# Mutating an antibody Fv against a lipoyl-binding domain

A glutamate on one strand of the target lay against a tryptophan of the starting antibody and accepted a hydrogen bond from it. Around it were more acidic residues, small nonpolar side chains and exposed backbone. This site belonged to a lipoyl-binding domain-containing protein from Alphaproteobacteria.

Target sequence: MATRIVVPQLGNEITEAEVTEFHVAVGDTVVEGDAVATITTTKMAVEIETPENGEIASVDVEEGSIVKIGTTLCTLS

Starting Fv: VH: QVQLVQSGAEVKKPGASVKVSCKAFGYTFTDSLAHWVRQAPGQGLEWVGWINLNTGSTNYAQKFQGRVTMTRDTSISTAYMELSRLRSDDTAVYYCARTIIGRGYMDIWGQGTMVTVSS VL: DIQMTQSPSSVSASVGDRVTIACRASESVFKKLNWYQQRPGKAPQLLIYAASNLESGVPSRFSGSGSGTDFTLTINSLQPEDFATYYCQQAKEVPLTFGGGTKLEIK

The two are predicted to dock like this:
């Protein structure tokens, strides 16, 4: 089953974030805790980390896009 | 000079296996993925899969799952693709290609290996 | 799987002409779209990565544009060495997929 790395809950008043940078490309190997993307809210920038080891199978949103909580940023295989 | 050099042409009968090699020169072998891409005569390009040359982890297109095995030998900077249970529609030129880890494109290609499957 | 459709499948043109080749993805690939050139009897070579970035050593007469599902490769002032087949390829997700190719022939 593919692991999805999602925009986490960032607070009740935070409903969306801008994806400012991906740190990975399809085919990259990641280890639990590695940063895969930076997102920016109205309050702060947040680094999103992979929750487990894996290999990037897809990058599911574009840099610069505005995404909602729960949106898949990338998928591990 | 950065380059990929592949093994020579193969002629096989249906049901046989073929193993194609791809030797890397002029760069750090383990910083990359090796892709295998094939091209049937007069046809377009088809991705077979990749191997992460550092970890040995593989990803195969579903069409080849169960028939393809990709391996590498880091001591001689060589990647391999083995395709089993060959059939006539496996006749193609098989290319290896490099993607540097972190980049999303195949920037160096081998010269290709013709594999002909005929009875 | 993301299907990549190229048009036209072939085009005839003369040296000095401007040619535009289209590539359409079945779903958004963002800007993760590469272009390769394959001269007759040769391996493919990278021309453009991430929709619009020229690979080192590629002449400036080549340019790429687009994002999402619709992409264009443009060749200004064709040279004899540009008569080849051109492939687009998406790098957004596995399995990686190529367009069917566009053959550019001498008129």
């Amino acid at each position: 089953m593919a692991t999805r790395i999602v925009v986490p809950q960032l607070g009740n008043e935070i409903t969306e974030a801008e994806v400012t940078e991906f740190h990975v490309a399809v085919g990259d190997t990641v280890v639990e805790g590695d940063a895969v993307a930076t997102i920016t809210t109205t309050k702060m920038a947040v680094e999103i980390e992979t929750p487990e080891n894996g290999e990037i199978a897809s990058v599911d949103v574009e840099e610069g896009s505005i995404v909602k909580i729960g949106t898949t940023l990338c998928t591990l295989s | 000079q950065v380059q990929l050099v592949q093994s020579g042409a193969e002629v096989k009968k249906p049901g046989a296996s073929v193993k194609v090699s791809c030797k890397a020169f002029g760069y750090t072998f383990t910083d990359s993925l090796a892709h295998w891409v094939r091209q049937a005569p007069g046809q377009g390009l088809e991705w077979v899969g990749w191997i992460n040359l550092n970890t040995g982890s593989t990803n195969y297109a579903q069409k080849f799952q169960g028939r393809v095995t990709m391996t590498r030998d880091t001591s001689i900077s060589t990647a391999y693709m083995e395709l089993s249970r060959l059939r006539s529609d496996d006749t193609a030129v098989y290319y290896c290609a490099r993607t540097i880890i972190g980049r999303g494109y195949m920037d160096i290609w081998g010269q290709g290996t013709m594999v002909t499957v005929s009875s | 799987d993301i299907q990549m459709t190229q048009s036209p499948s072939s085009v005839s043109a003369s040296v000095g002409d401007r040619v535009t080749i289209a590539c359409r993805a079945s779903e958004s690939v963002f800007k993760k779209l590469n272009w390769y050139q394959q001269r007759p009897g040769k391996a493919p070579q990278l021309l453009i990565y991430a929709a619009s970035n020229l690979e080192s050593g590629v002449p400036s007469r080549f340019s790429g544009s687009g994002s999402g599902t619709d992409f264009t490769l443009t060749i200004n002032s064709l040279q004899p060495e540009d008569f080849a087949t051109y492939y687009c390829q998406q790098a957004k997700e596995v399995p990686l997929t190529f367009g069917g190719g566009t053959k550019l022939e001498i008129k």

All structures and outcomes here were predicted rather than measured, and real binding may differ. Binder residues are marked HC (heavy chain) or LC (light chain) and numbered sequentially along each chain; unmarked residues are the target's.

At the start, HC W50 covered V26, G27 and that glutamate, E55. LC F30 rested on D60, V61 and E62, while the backbones of LC K92 and LC V94 paired with those of V59 and A57. Each step was compared with the baseline, the best design up to that point.

## Step 1: HC G to K at position 102

Changing G to K at position 102, in CDR-H3, improved the modelled interface and set a new baseline. Both residues made the same backbone hydrogen bond to D28, so direct contacts did not explain the gain. A positive charge may simply have suited the acidic surroundings.

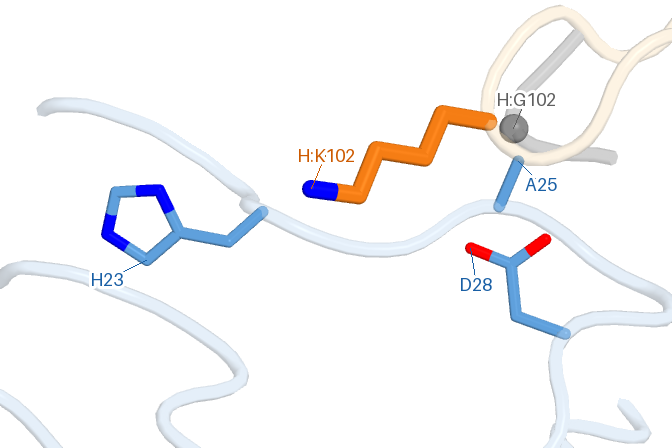
HC G to K at position 102 near H23, A25 and D28, with the old side chain gray, the new one orange and target residues blue. Here and below, any dashes link polar atoms that lie close in one sampled model; the text follows the consensus of the predictions, so the two can differ.

## Step 2: LC E to Q at position 93 and V to E at position 94

Together, E to Q at position 93 and V to E at position 94 were predicted to be tolerated, without gain, and were not kept. These CDR-L3 positions held their contacts with S58 and A57. LC E94 also reached V26 but brought negative charge near E55, which lost its hydrogen bond from HC S57. Gains and losses may have cancelled.

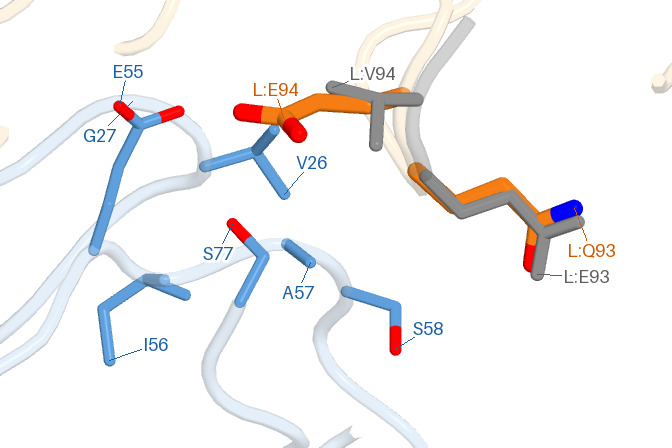
LC E to Q at position 93 and V to E at position 94, with V26, E55, A57 and S58.

## Step 3: LC K to L at position 32

The CDR-L1 mutation K to L at position 32 came out ahead in the prediction and was kept. Both side chains lay against V59, but leucine probably made a better nonpolar partner for valine. LC K92 also gained a hydrogen bond to the V59 backbone, while HC W50 lost its packing against E55.

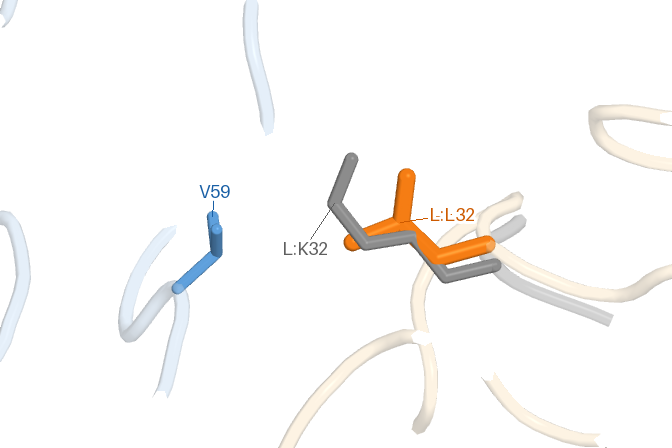
LC K to L at position 32 beside V59.

## Step 4: HC N to S at position 59

With N to S at position 59, in CDR-H2, the modelled interaction got weaker, and the baseline stood. Asparagine had only grazed S77, and the shorter serine made no lasting contact. HC T55 gained a hydrogen bond to E55, so the contacts gave no clear reason for the decline.

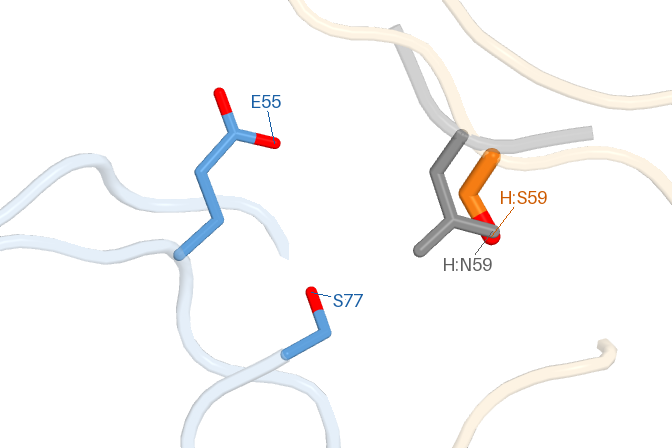
HC N to S at position 59 near E55 and S77.

## Step 5: HC I to L at position 101 and G to V at position 104

Pairing I to L at position 101 with G to V at position 104 came out behind in the prediction, and both were dropped. These CDR-H3 positions still only brushed the target around D28 and A25, while HC W50 and HC N52 gained contacts. Losing glycine's flexibility might have strained the loop, but neither mutation was tested alone.

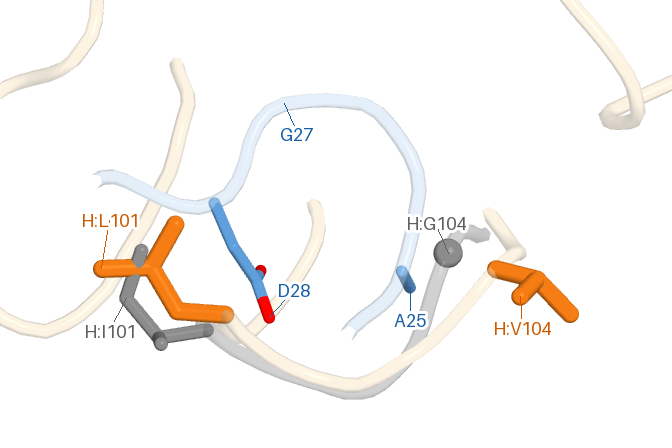
HC I to L at position 101 and G to V at position 104, with A25, G27 and D28.

## Step 6: HC W to R at position 50 and LC F to N at position 30

The combination of HC W to R at position 50 and LC F to N at position 30 was predicted to be severely damaging and was discarded. The aromatic rings had covered V26 and G27 and the stretch from D60 to E62, respectively. With polar side chains replacing both, the antibody could not be placed reliably, plausibly for lack of that packing.

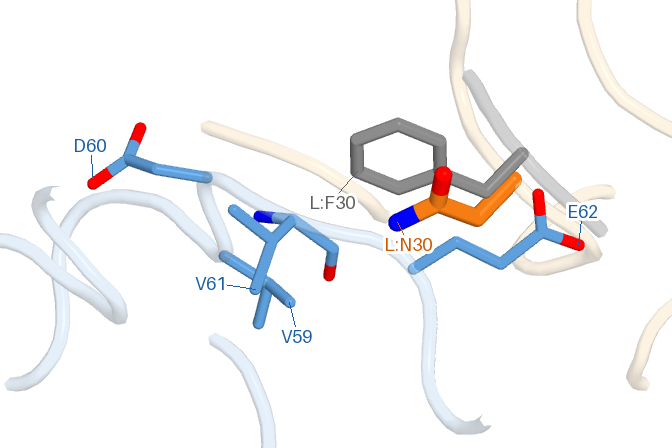
LC F to N at position 30 near D60, V61 and E62, with the variant laid onto the earlier pose.

## Step 7: HC I to K at position 101

The modelled interaction got stronger with I to K at position 101, which joined the baseline. Like isoleucine, lysine only skimmed D28, although its charge may have attracted that carboxylate from a distance. Elsewhere, HC W50 and HC N52 settled against E55, the latter adding a hydrogen bond, and HC T55 left T29.

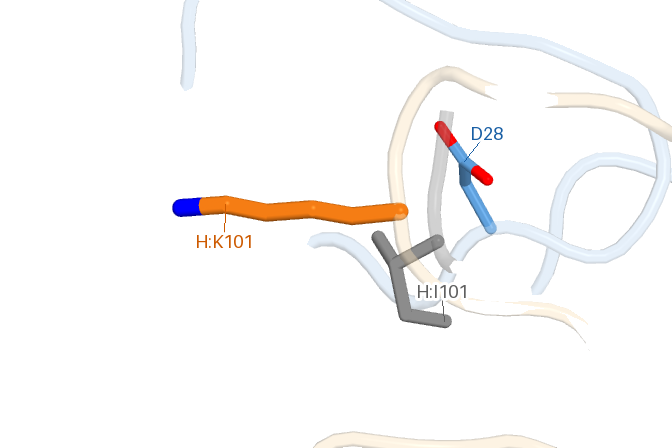
HC I to K at position 101 beside D28.

## Step 8: LC L to D at position 32 and K to L at position 92

After L to D at position 32 and K to L at position 92, the modelled interface deteriorated sharply, and neither was kept. No dependable binding arrangement emerged. A carboxylate probably suited V59 and nearby D60 poorly, and leucine could not supply lysine's side-chain hydrogen bond to the V59 backbone. Either could have been responsible.

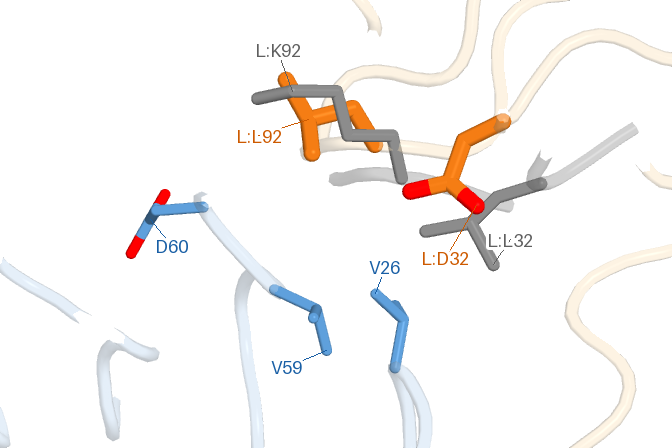
LC L to D at position 32 and K to L at position 92, with V26, V59 and D60.

## Step 9: HC K to R at position 102

Exchanging K to R at position 102 left the prediction about level and the baseline unchanged. Lysine by now lay against H23 as well as bonding to D28. Arginine preserved those contacts, adding a salt bridge with E21 and a hydrogen bond to the H23 backbone. Such polar contacts may only have repaid the cost of displacing water.

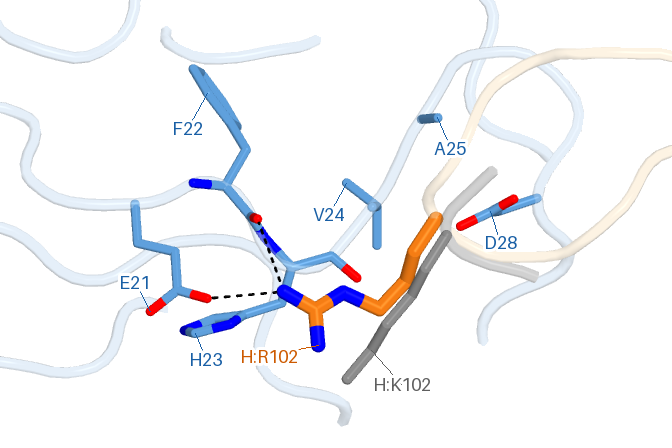
HC K to R at position 102 with E21, H23 and D28.

## Step 10: HC L to P at position 53 and K to R at position 102

Combining L to P at position 53 with K to R at position 102 was predicted to be advantageous, and both were carried forward. HC R102 again bonded to the H23 backbone, while HC position 53 had no stable target contact before or after. T29 gained packing from HC L33 and hydrogen bonds from HC K101. Since arginine alone had been neutral, proline probably helped indirectly, perhaps by stiffening CDR-H2, with or without help from arginine.

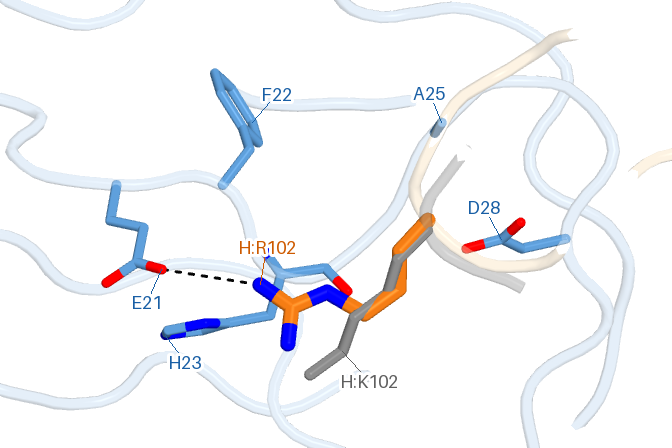
HC K to R at position 102 with E21, F22, H23 and D28.

## Step 11: LC F to R at position 30

The mutation F to R at position 30 came out far behind in the prediction and was rejected. Phenylalanine had spread across D60, V61 and E62; with arginine, the antibody's placement became uncertain. Despite its acids, this patch apparently favored a flat nonpolar ring over an opposite charge.

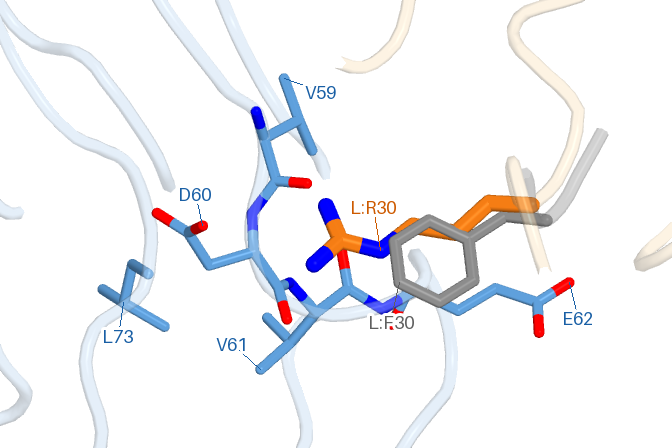
LC F to R at position 30 near D60, V61 and E62, with the variant superimposed on the earlier pose.

## Step 12: HC R to N at position 103

The modelled interaction got weaker with R to N at position 103, so arginine stayed. Both residues made only glancing contact with A25, but HC K101 lost its hydrogen bond to the T29 backbone. Arginine may have supported the loop's position or its attraction to the acidic target.

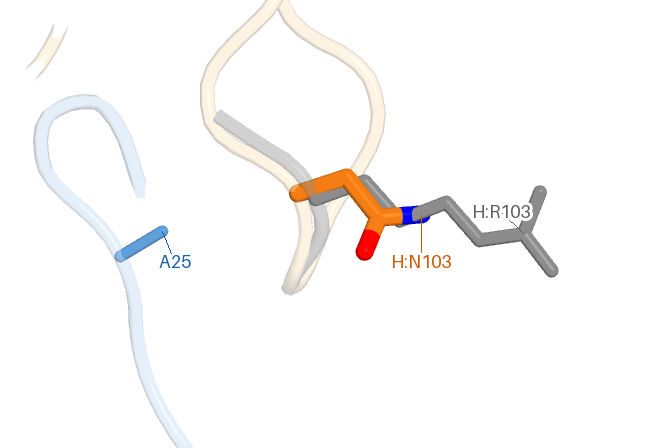
HC R to N at position 103 beside A25.

## Step 13: HC W to F at position 50

On changing W to F at position 50, the modelled interface deteriorated greatly, and tryptophan was retained. The smaller ring still met G27 but no longer covered V26 or E55. HC L33 lost its packing on T29 and E55, and HC N52 switched its hydrogen bond from E55 to T29. Tryptophan's breadth seemed to organize this whole patch.

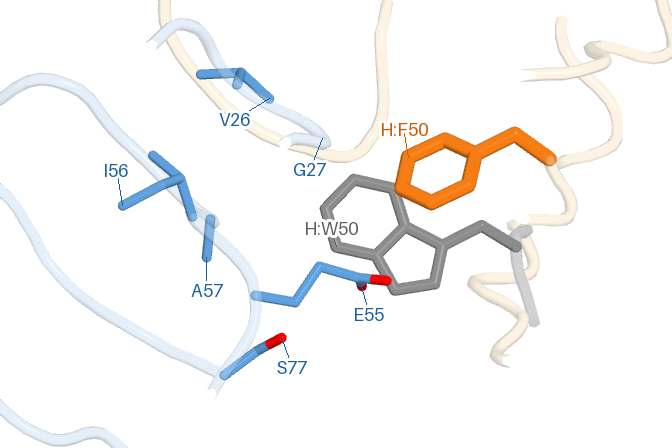
HC W to F at position 50 with V26, G27 and E55.

## Step 14: LC K to S at position 92

The mutation K to S at position 92 was predicted to be highly damaging and was set aside. Lysine had held the V59 backbone through both its own backbone and its side chain, whereas serine yielded no trustworthy complex. Serine could in principle keep the backbone pairing, which suggested that lysine's reach or charge mattered.

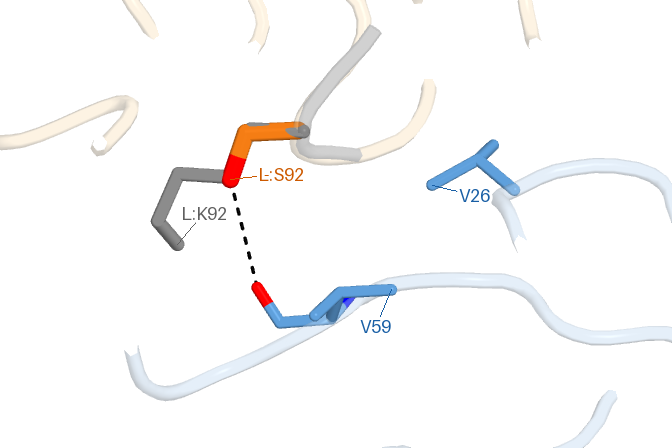
LC K to S at position 92 near V26 and V59.

## Step 15: LC L to R at position 32 and E to D at position 93

With L to R at position 32 and E to D at position 93, the modelled interaction got much weaker, and the baseline held. Packing against V59 and S58 persisted, but LC D93 placed negative charge near D60, and HC K101 lost a hydrogen bond to T29. Repulsion and the return of a charged residue beside V59 were both plausible causes.

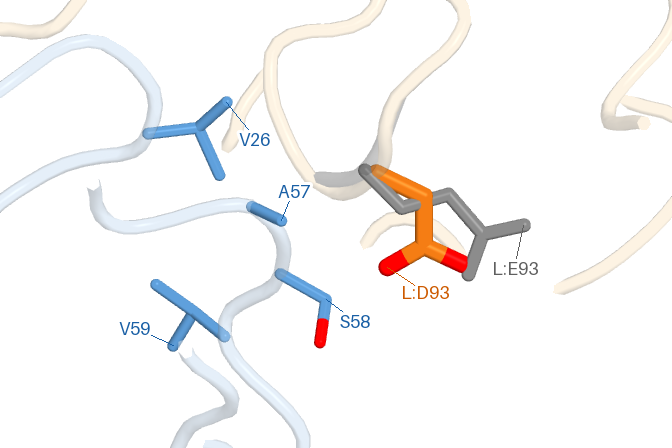
LC E to D at position 93 with A57, S58 and V59.

## Step 16: HC L to D at position 33

The CDR-H1 mutation L to D at position 33 fell far behind in the prediction and was not adopted. Leucine had nestled against G27, T29 and E55. Aspartate gave up that packing and sat near D28, which probably repelled it, and HC K101 lost its hydrogen bonds to T29.

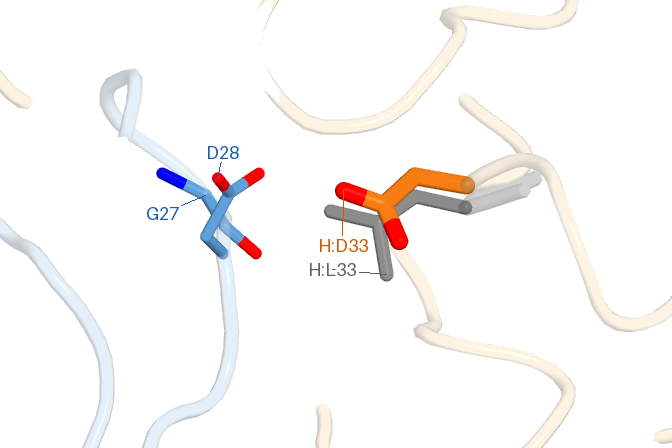
HC L to D at position 33 near G27 and D28, with the old binder laid onto the new pose.

## Step 17: HC T to K at position 55 and LC K to I at position 92

Together, HC T to K at position 55 and LC K to I at position 92 made the modelled interface deteriorate steeply, and neither was kept. HC position 55 traded a faint contact with E55 for one with the target's N53. LC I92 lay against V59 and preserved the backbone pairing but lacked lysine's side-chain hydrogen bond. HC K101 also lost its bonds to T29. The mutations' separate effects remained unresolved.

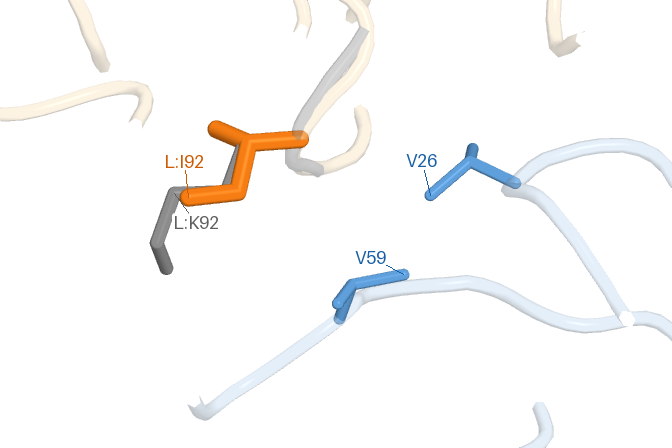
LC K to I at position 92 near V26 and V59.

## The final design

The best design was the baseline from step 10, far ahead of the start in the prediction and with a confidently modelled interface. Its HC carried L to P at position 53, I to K at position 101 and G to R at position 102, and its LC carried K to L at position 32.

Final Fv: VH: QVQLVQSGAEVKKPGASVKVSCKAFGYTFTDSLAHWVRQAPGQGLEWVGWINPNTGSTNYAQKFQGRVTMTRDTSISTAYMELSRLRSDDTAVYYCARTIKRRGYMDIWGQGTMVTVSS VL: DIQMTQSPSSVSASVGDRVTIACRASESVFKLLNWYQQRPGKAPQLLIYAASNLESGVPSRFSGSGSGTDFTLTINSLQPEDFATYYCQQAKEVPLTFGGGTKLEIK

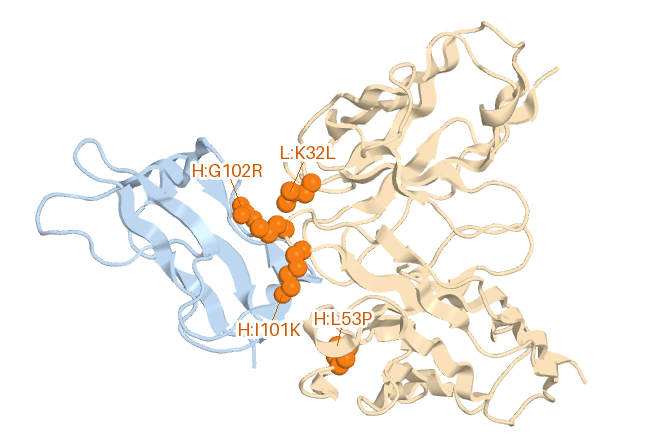
The final complex, with the target pale blue, the binder pale orange and side chains that differ from the start as orange spheres.

## What this target wanted from a binder

The predictions favored broad nonpolar packing: tryptophan at HC 50 over V26, G27 and E55, leucine at HC 33 against G27, T29 and E55, phenylalanine at LC 30 across D60 to E62, and leucine at LC 32 on V59. Hydrogen bonds completed the modelled interface, with HC N52 and HC S57 holding E55, the CDR-L3 backbone pairing with A57 and V59, and the lysine side chain at LC 92 reaching the V59 backbone.

They also favored long, positive side chains at HC 101 to 103, near H23, D28 and T29, alongside proline at HC 53. They disfavored shrinking HC W50, replacing LC K92 with an uncharged residue, putting an acid at HC 33, and trading the ring of LC F30 for a charge, even one complementary to the target's.